# Nanobody variants against endoribonuclease YbeY

The surface covered by the nanobody was a mostly helical face of the bacterial endoribonuclease YbeY, rich in glutamates, with leucine, isoleucine, valine and histidine side chains lying among them.

Target sequence: MEVTVQDRQKRQRISPRDVRRMAERILGALGLQDRELSVLLVDDDEIRELNRRYLGRDRPTNVIAFPMEGPHPRPLGDVVISTETAEREAEEGGISLKEEVALLLAHGILHLLGYDHERGPEEARRMEEEEERLVKVALSP

Starting nanobody (VHH): QLQLVESGGGLVQAGGSMRLSCAASRNIKLATLGWHRQAPGKQRELVAKIVSERPDYADSVKGRFTISRDNTKNTVYLQMNSLKVEDTAVYYCAAHYRLSPYPYWGQGTQVTVSS

Folding the sequences together gives this model.
């Protein structure tokens, strides 16, 4: 598996090496060992611009998933995380920034696989159960 | 699937105390937990919620009710003191994972406060 992490923000302290390790563990737990993933760590301004430019949505968000479509067997796509939003949500939720980023990675990767929590309560529950499993794996010692 | 099961309801005299429990079938560490109630002929209303270790209460119960959680037992509690007849309702446990639009609800437990 190949996971690249680009840290394009300077406000939050988070280790790109830790983020890569967590993403690798999530891919491994999903049986995606021969796939490729790109992770971008950005601030709120950049993620809002990406959301507007590529998805036509004017919304601040914590994570965006850009799937790689077509016949390419290796790339899953991109997961873009605002560490600025992640820090605020982690504080609100009473968890660490690292725990929040693990959750957002799992959420984004599952979206790259076609999970969609907005399709109804049953799919949302299945996605939540997978997220809980994947976060536990990502944060393992 | 997360299942939420309330217990501890029943009949109590005004001025009395009662403790409700809600057992969850799986890990609740990352969920916002709460208690809602629905009196006859009224809409369901939030009574208390707890995010991590931070509780928040409806004005009508502040100072009388205490919400708490035990993540090792996957359980949330509502301690109700100085109960009033207007506290009579079905009390529902709720859990909400932030990245999902769909909260989970328990089946409810009846609390009846007699004068």
């Amino acid at each position: 598996m190949e996971v690249t992490v680009q840290d394009r923000q300077k406000r939050q302290r988070i280790s790109p090496r830790d983020v890569r390790r967590m993403a690798e563990r999530i891919l491994g737990a999903l049986g995606l060992q021969d796939r490729e993933l790109s992770v971008l760590l950005v601030d709120d301004d950049e993620i809002r611009e990406l959301n507007r430019r590529y998805l036509g949505r004017d919304r601040p968000t914590n994570v965006i998933a850009f799937p790689m479509e077509g016949p390419h067997p290796r790339p899953l796509g991109d997961v873009v995380i605002s560490t600025e939003t992640a820090e605020r949500e982690a504080e609100e939720g009473g968890i660490s920034l690292k725990e929040e980023v693990a959750l957002l990675l799992a959420h984004g990767i599952l979206h790259l696989l076609g999970y969609d929590h907005e399709r109804g309560p049953e799919e949302a529950r299945r996605m939540e159960e997978e997220e809980e499993r994947l976060v536990k794996v990502a944060l393992s010692p | 699937q997360l299942q939420l099961v309330e217990s501890g309801g029943g009949l109590v005299q005004a001025g009395g105390s009662m403790r409700l429990s809600c057992a969850a079938s799986r890990n609740i560490k990352l969920a916002t937990l709460g208690w809602h109630r629905q009196a006859p002929g009224k809409q369901r209303e939030l009574v208390a919620k707890i995010v991590s270790e931070r509780p928040d209460y409806a004005d009508s119960v502040k100072g009388r009710f205490t919400i708490s959680r035990d993540n090792t037992k996957n359980t949330v509690y509502l301690q109700m003191n100085s109960l009033k007849v207007e506290d009579t309702a079905v009390y529902y446990c709720a859990a909400h994972y932030r990245l999902s639009p769909y909260p989970y609800w328990g089946q409810g437990t009846q609390v009846t406060v007699s004068s």

All structures and binding effects described here were predicted by computation, and none was measured in an experiment. Numbering is sequential along each chain and follows no antibody scheme. Each candidate was made by mutating the working design, the best nanobody so far, and was compared with it. The starting nanobody had no reliably modelled position on the target.

1. L to S at position 99 and P to L at position 101, both in CDR3, were predicted to weaken binding. The mutations removed a hydrophobic side chain and a backbone-stiffening proline, but neither design could be placed reliably, so no contacts explained the loss.

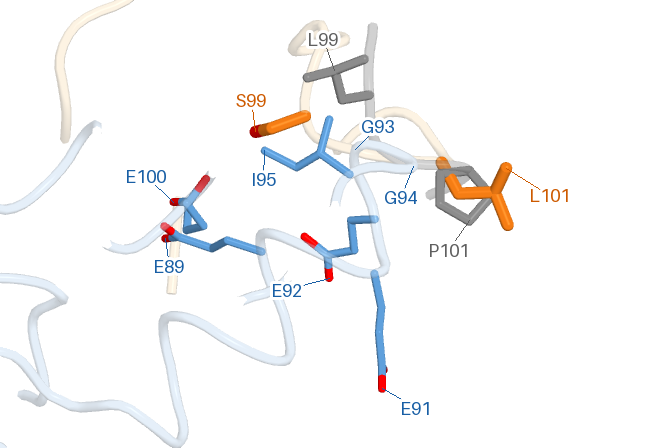
L to S at 99 and P to L at 101 near target E89, I95 and E100, with the old binder laid onto the new pose (old side chains gray, new ones orange, target residues blue). Each close-up shows one of several predicted models, with close polar atoms joined by dashes; a bond that most other predictions lack is treated as absent in the text.

2. S to T at position 52 in CDR2 and Y to F at position 104 in CDR3 had a negative predicted effect. Both were conservative, adding a methyl group and removing a hydroxyl, and the binding geometry remained uncertain.

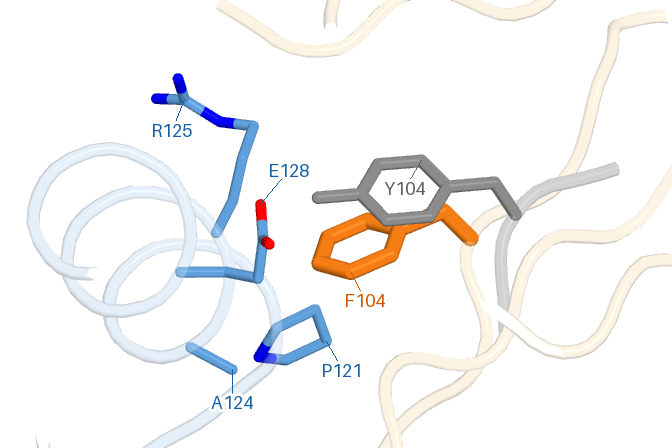
Y to F at 104, with target P121, A124, R125 and E128.

3. L to E at position 99 with Y to K at position 102 was predicted to impair binding. CDR3 traded a leucine and an aromatic ring for charged side chains, without settling on the target.

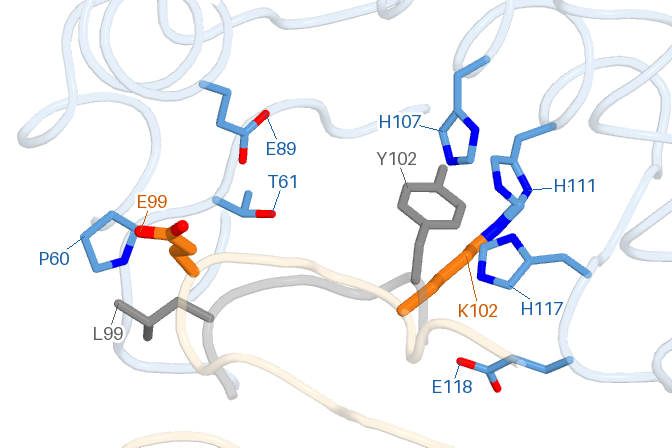
L to E at 99 and Y to K at 102 near target E89, H107 and H117, with the old binder laid onto the new pose.

4. For S to T at position 52 with L to Y at position 99, the predicted effect was negative. Tyrosine brought a ring with a polar tip into CDR3, but there was no dependable interface to interpret.

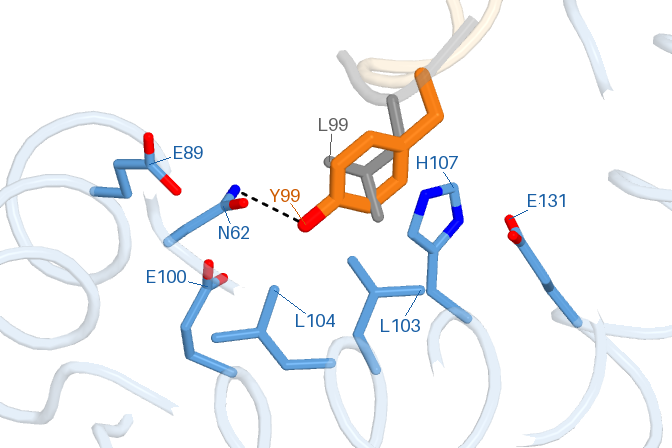
L to Y at 99, with target N62, L103, L104 and H107.

5. L to R at position 99 and Y to L at position 104 were predicted to weaken binding. Although the target surface was acidic, this more positively charged CDR3 still found no clear place on it.

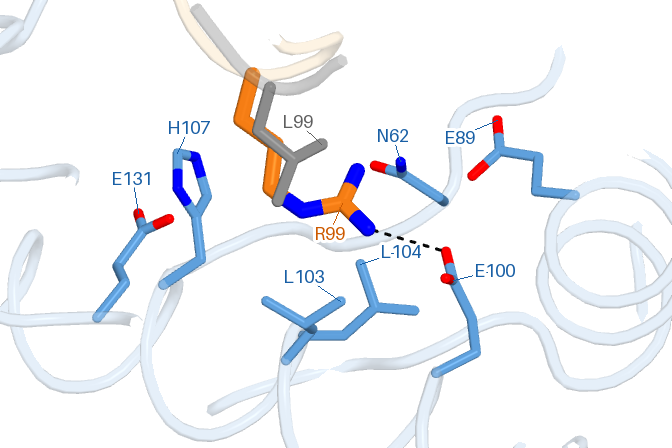
L to R at 99, with target E89, E100, L104 and H107.

6. Y to G at position 97 and S to N at position 100, both in CDR3, left predicted binding about the same. With the pose unresolved, two neutral mutations could not be told from two that cancelled. The starting nanobody remained the working design.

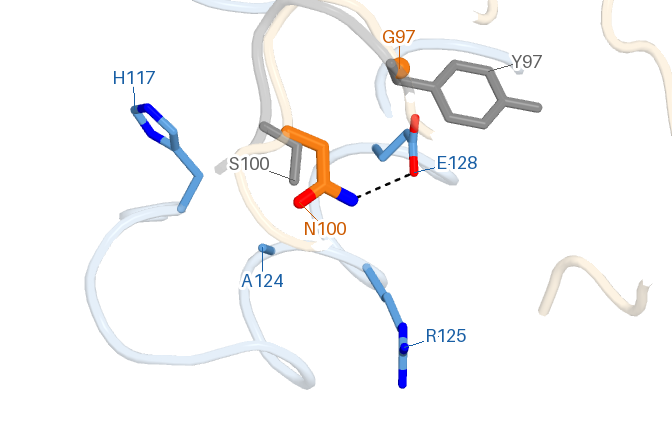
Y to G at 97 and S to N at 100, with target H117, A124, R125 and E128.

7. L to F at position 99 with S to N at position 100 was predicted to strengthen binding greatly. The nanobody now took a well-defined pose, with F99 against target L103, L104 and H107, a patch that plausibly suited a flat, nonpolar ring. Its N100 rested on target A124 and E128 and formed a hydrogen bond to that glutamate, a natural partner for an amide. Neither mutation was tested alone, and both entered the working design.

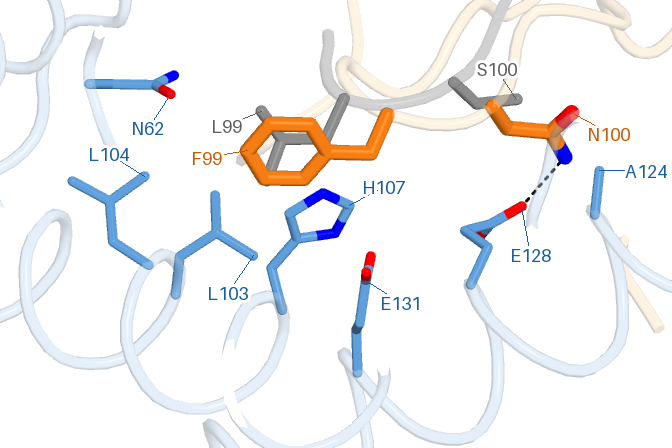
L to F at 99 and S to N at 100, with target L103, L104, H107, A124 and E128.

8. K to R at position 29 in CDR1 and Y to G at position 97 were predicted to impair binding. The arginine kept the lysine's salt bridge to target E99, and added contact with target I95 and a hydrogen bond to the backbone of target G94. However, glycine only grazed target E128, where the tyrosine had packed, and binder R54 lost its hydrogen bond to the backbone of target E92. These losses may have outweighed the gains.

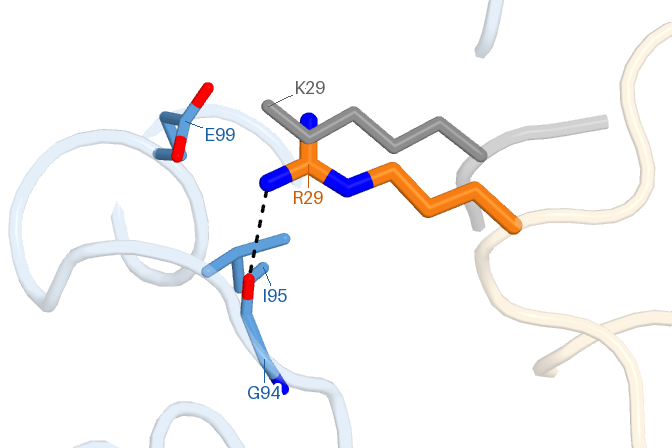
K to R at 29, with target G94, I95 and E99.

9. Y to R at position 97 with F to S at position 99 had a strongly negative predicted effect. The rings that had lain against target E128 and the target's L103, L104 and H107 patch were both gone, and the pose became uncertain. Serine was probably too small and polar to cover the leucines, though the arginine may also have contributed.

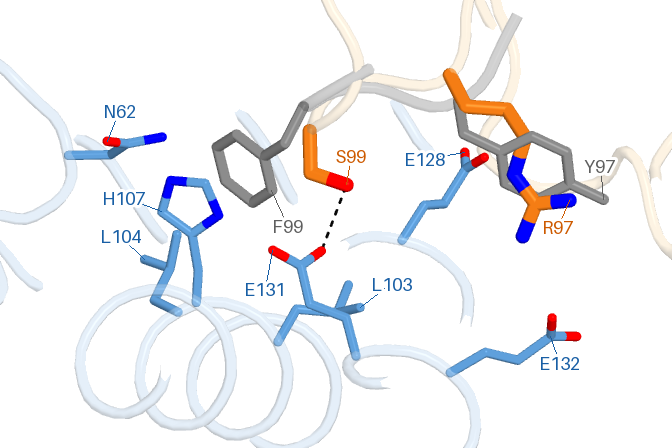
Y to R at 97 and F to S at 99, with target L103, L104, H107 and E128.

10. S to P at position 52 and R to G at position 98 were predicted to weaken binding sharply. Binder R98, in CDR3, had formed salt bridges with target E89 and E100, whereas S52 had only brushed target E92, G93 and G94. The candidate could not be placed reliably. Loss of charge pairing was a likely cause, but proline could also have distorted CDR2.

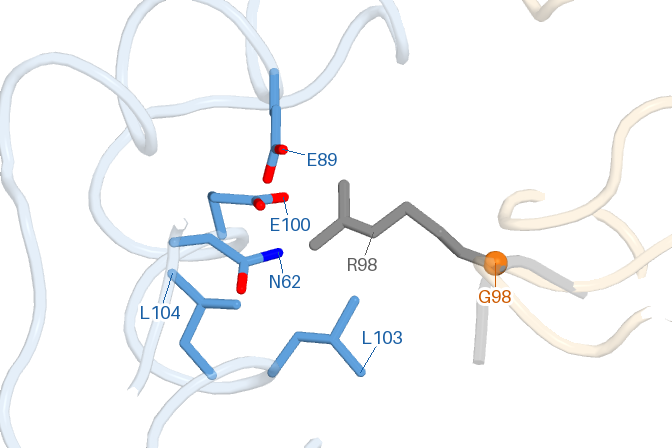
R to G at 98 near target E89 and E100, with the variant laid onto the earlier design's pose.

11. With R to H at position 54 in CDR2 and Y to M at position 102, the predicted effect was strongly negative. The arginine had donated hydrogen bonds to the backbone of target E91 and E92, and the tyrosine had covered target G120, P121 and A124. No clear pose survived, perhaps because histidine lacked the reach and methionine the flat face.

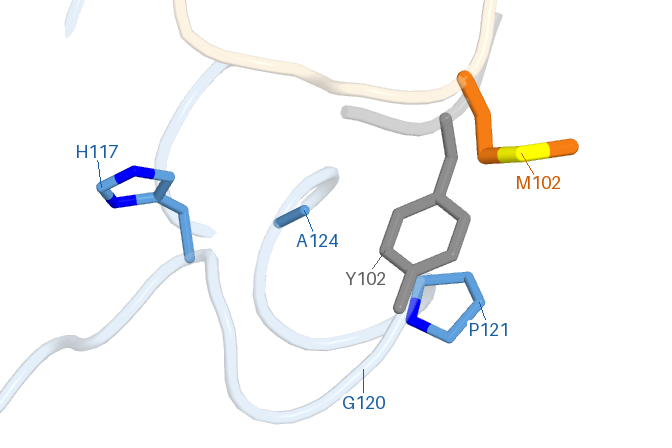
Y to M at 102, with target H117, G120, P121 and A124.

12. S to R at position 52 with F to Y at position 99 was predicted to impair binding severely. The arginine pressed on target E92 and G93, which serine had only skimmed. The tyrosine kept contact with target H107 and hydrogen-bonded to target N62, but no longer packed against target L103 and L104. Its hydroxyl may have drawn the ring off the leucines, and bulk at position 52 may have added to the cost.

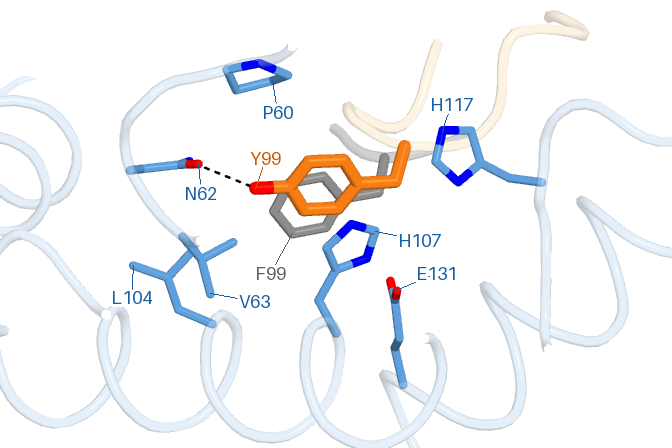
F to Y at 99, with target N62, L104 and H107.

13. Y to L at position 102 and Y to N at position 104 had a large negative predicted effect. Binder Y102 had lain over target G120, P121 and A124, while Y104 had leaned on target R125 and E128 and hydrogen-bonded to the latter. The interface lost definition, suggesting that one or both rings helped seat CDR3.

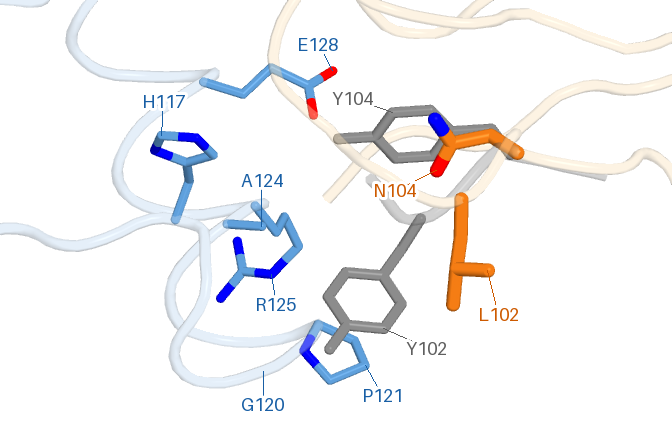
Y to L at 102 and Y to N at 104, with target P121, A124, R125 and E128.

14. L to F at position 30 in CDR1 with S to G at position 52 was predicted to improve binding. Leucine had reached only target I95, while phenylalanine also met target E99 and V135. Glycine, like serine, stayed at the fringe of target E92, G93 and G94. The contacts pointed to broader nonpolar packing, although a contribution from glycine could not be excluded. Both mutations were carried forward.

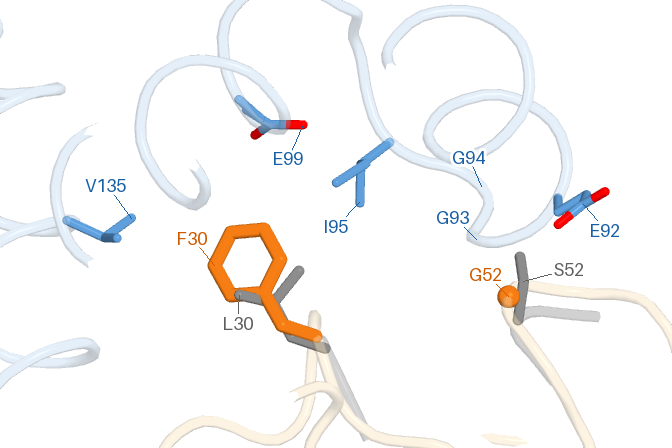
L to F at 30 and S to G at 52, with target E92, G93, G94, I95, E99 and V135.

15. For A to K at position 31 in CDR1 and E to G at position 53 in CDR2, the predicted effect was positive. Alanine had made no lasting contact, whereas lysine formed a salt bridge with target E128. Binder R26 gave up its own bridge to that residue and settled against target E129, while binder N27 and Y97 gained packing on target E132 and L103, respectively. Position 53 had no consistent contact before or after, but shedding a negative charge may have helped near an acidic surface. The working design took both mutations.

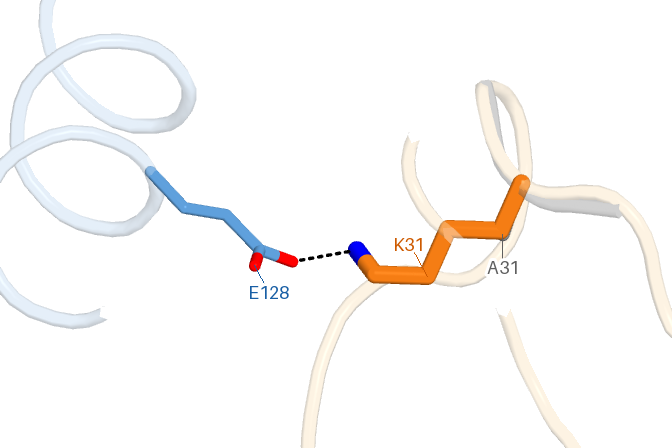
A to K at 31, with target E128.

16. N to H at position 27 in CDR1 and R to Y at position 98 were predicted to weaken binding greatly. The asparagine had packed against target E132 and made a backbone hydrogen bond to it, and the arginine had paired with target E89 and E100. The new pose was unreliable. A neutral tyrosine could not replace those salt bridges, which probably accounted for part of the loss.

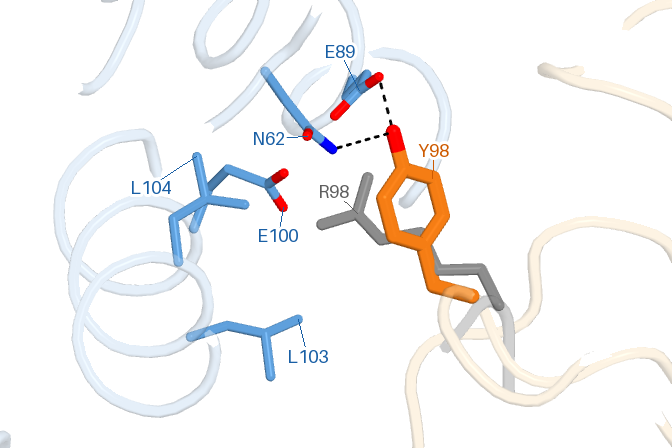
R to Y at 98, with target E89, E100, L103 and L104.

17. R to F at position 98 with N to Y at position 100 was predicted to impair binding severely. Phenylalanine lay against target G93, and the bridges to target E89 and E100 were gone. Tyrosine spread over target H117, A124, M127, E128 and E131, hydrogen-bonding to E131 instead of E128. Binder K31 gained a salt bridge to target E132 and binder Y102 a backbone hydrogen bond to target R125, but binder R26 and N27 lost their holds on target E129 and E132, respectively. The new contacts apparently did not make up for those lost.

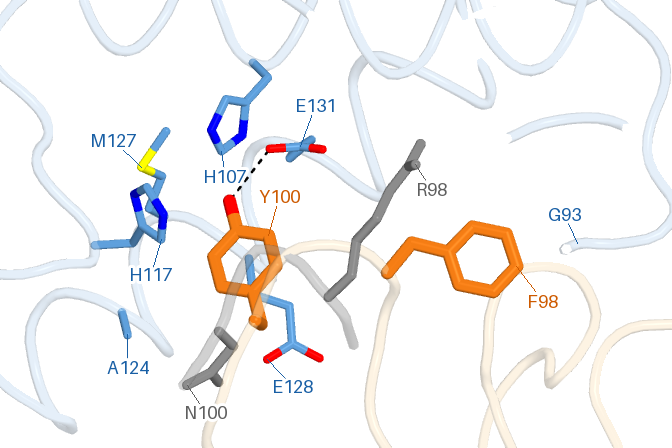
R to F at 98 and N to Y at 100, with target G93, H117, A124, M127, E128 and E131.

Candidate 15 ranked highest overall, with a confidently modelled interface and far better predicted binding than the start. It carried F30, K31, G52, G53, F99 and N100.

Final sequence: QLQLVESGGGLVQAGGSMRLSCAASRNIKFKTLGWHRQAPGKQRELVAKIVGGRPDYADSVKGRFTISRDNTKNTVYLQMNSLKVEDTAVYYCAAHYRFNPYPYWGQGTQVTVSS

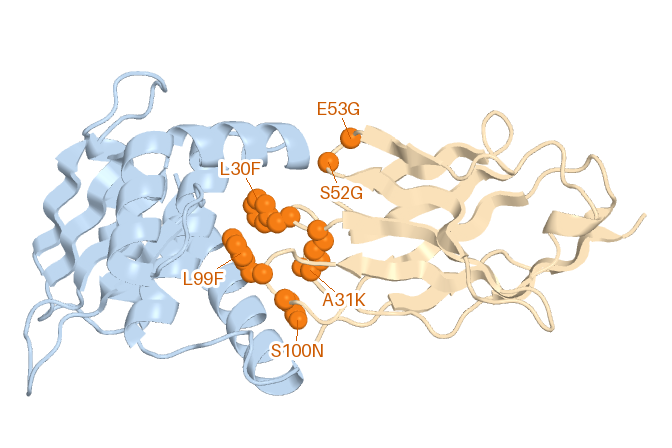
The whole final complex, with the target pale blue, the binder pale orange and the side chains that differ from the start as orange spheres.

The predictions favored a binder with nonpolar rings on the target's hydrophobic patches: F99 against target L104 and H107, and F30 against target I95, L103 and V135. Around these, they favored basic side chains facing the glutamates, with binder R98 pairing with target E89 and E100, K29 with target E99, K31 with target E128, and R26 with target E132. Binder N27, R54 and N100 supplied hydrogen bonds, and tyrosines at 97, 102 and 104 covered the target's stretch from G120 to E131.

Because mutations came in pairs, preferences at single positions remained inferences. The predictions disfavored candidates that put a small polar residue, a charge or tyrosine at binder position 99, removed the arginine at 98, or replaced the CDR3 tyrosines once the interface had formed. At position 52, they favored glycine or serine over threonine, proline or arginine.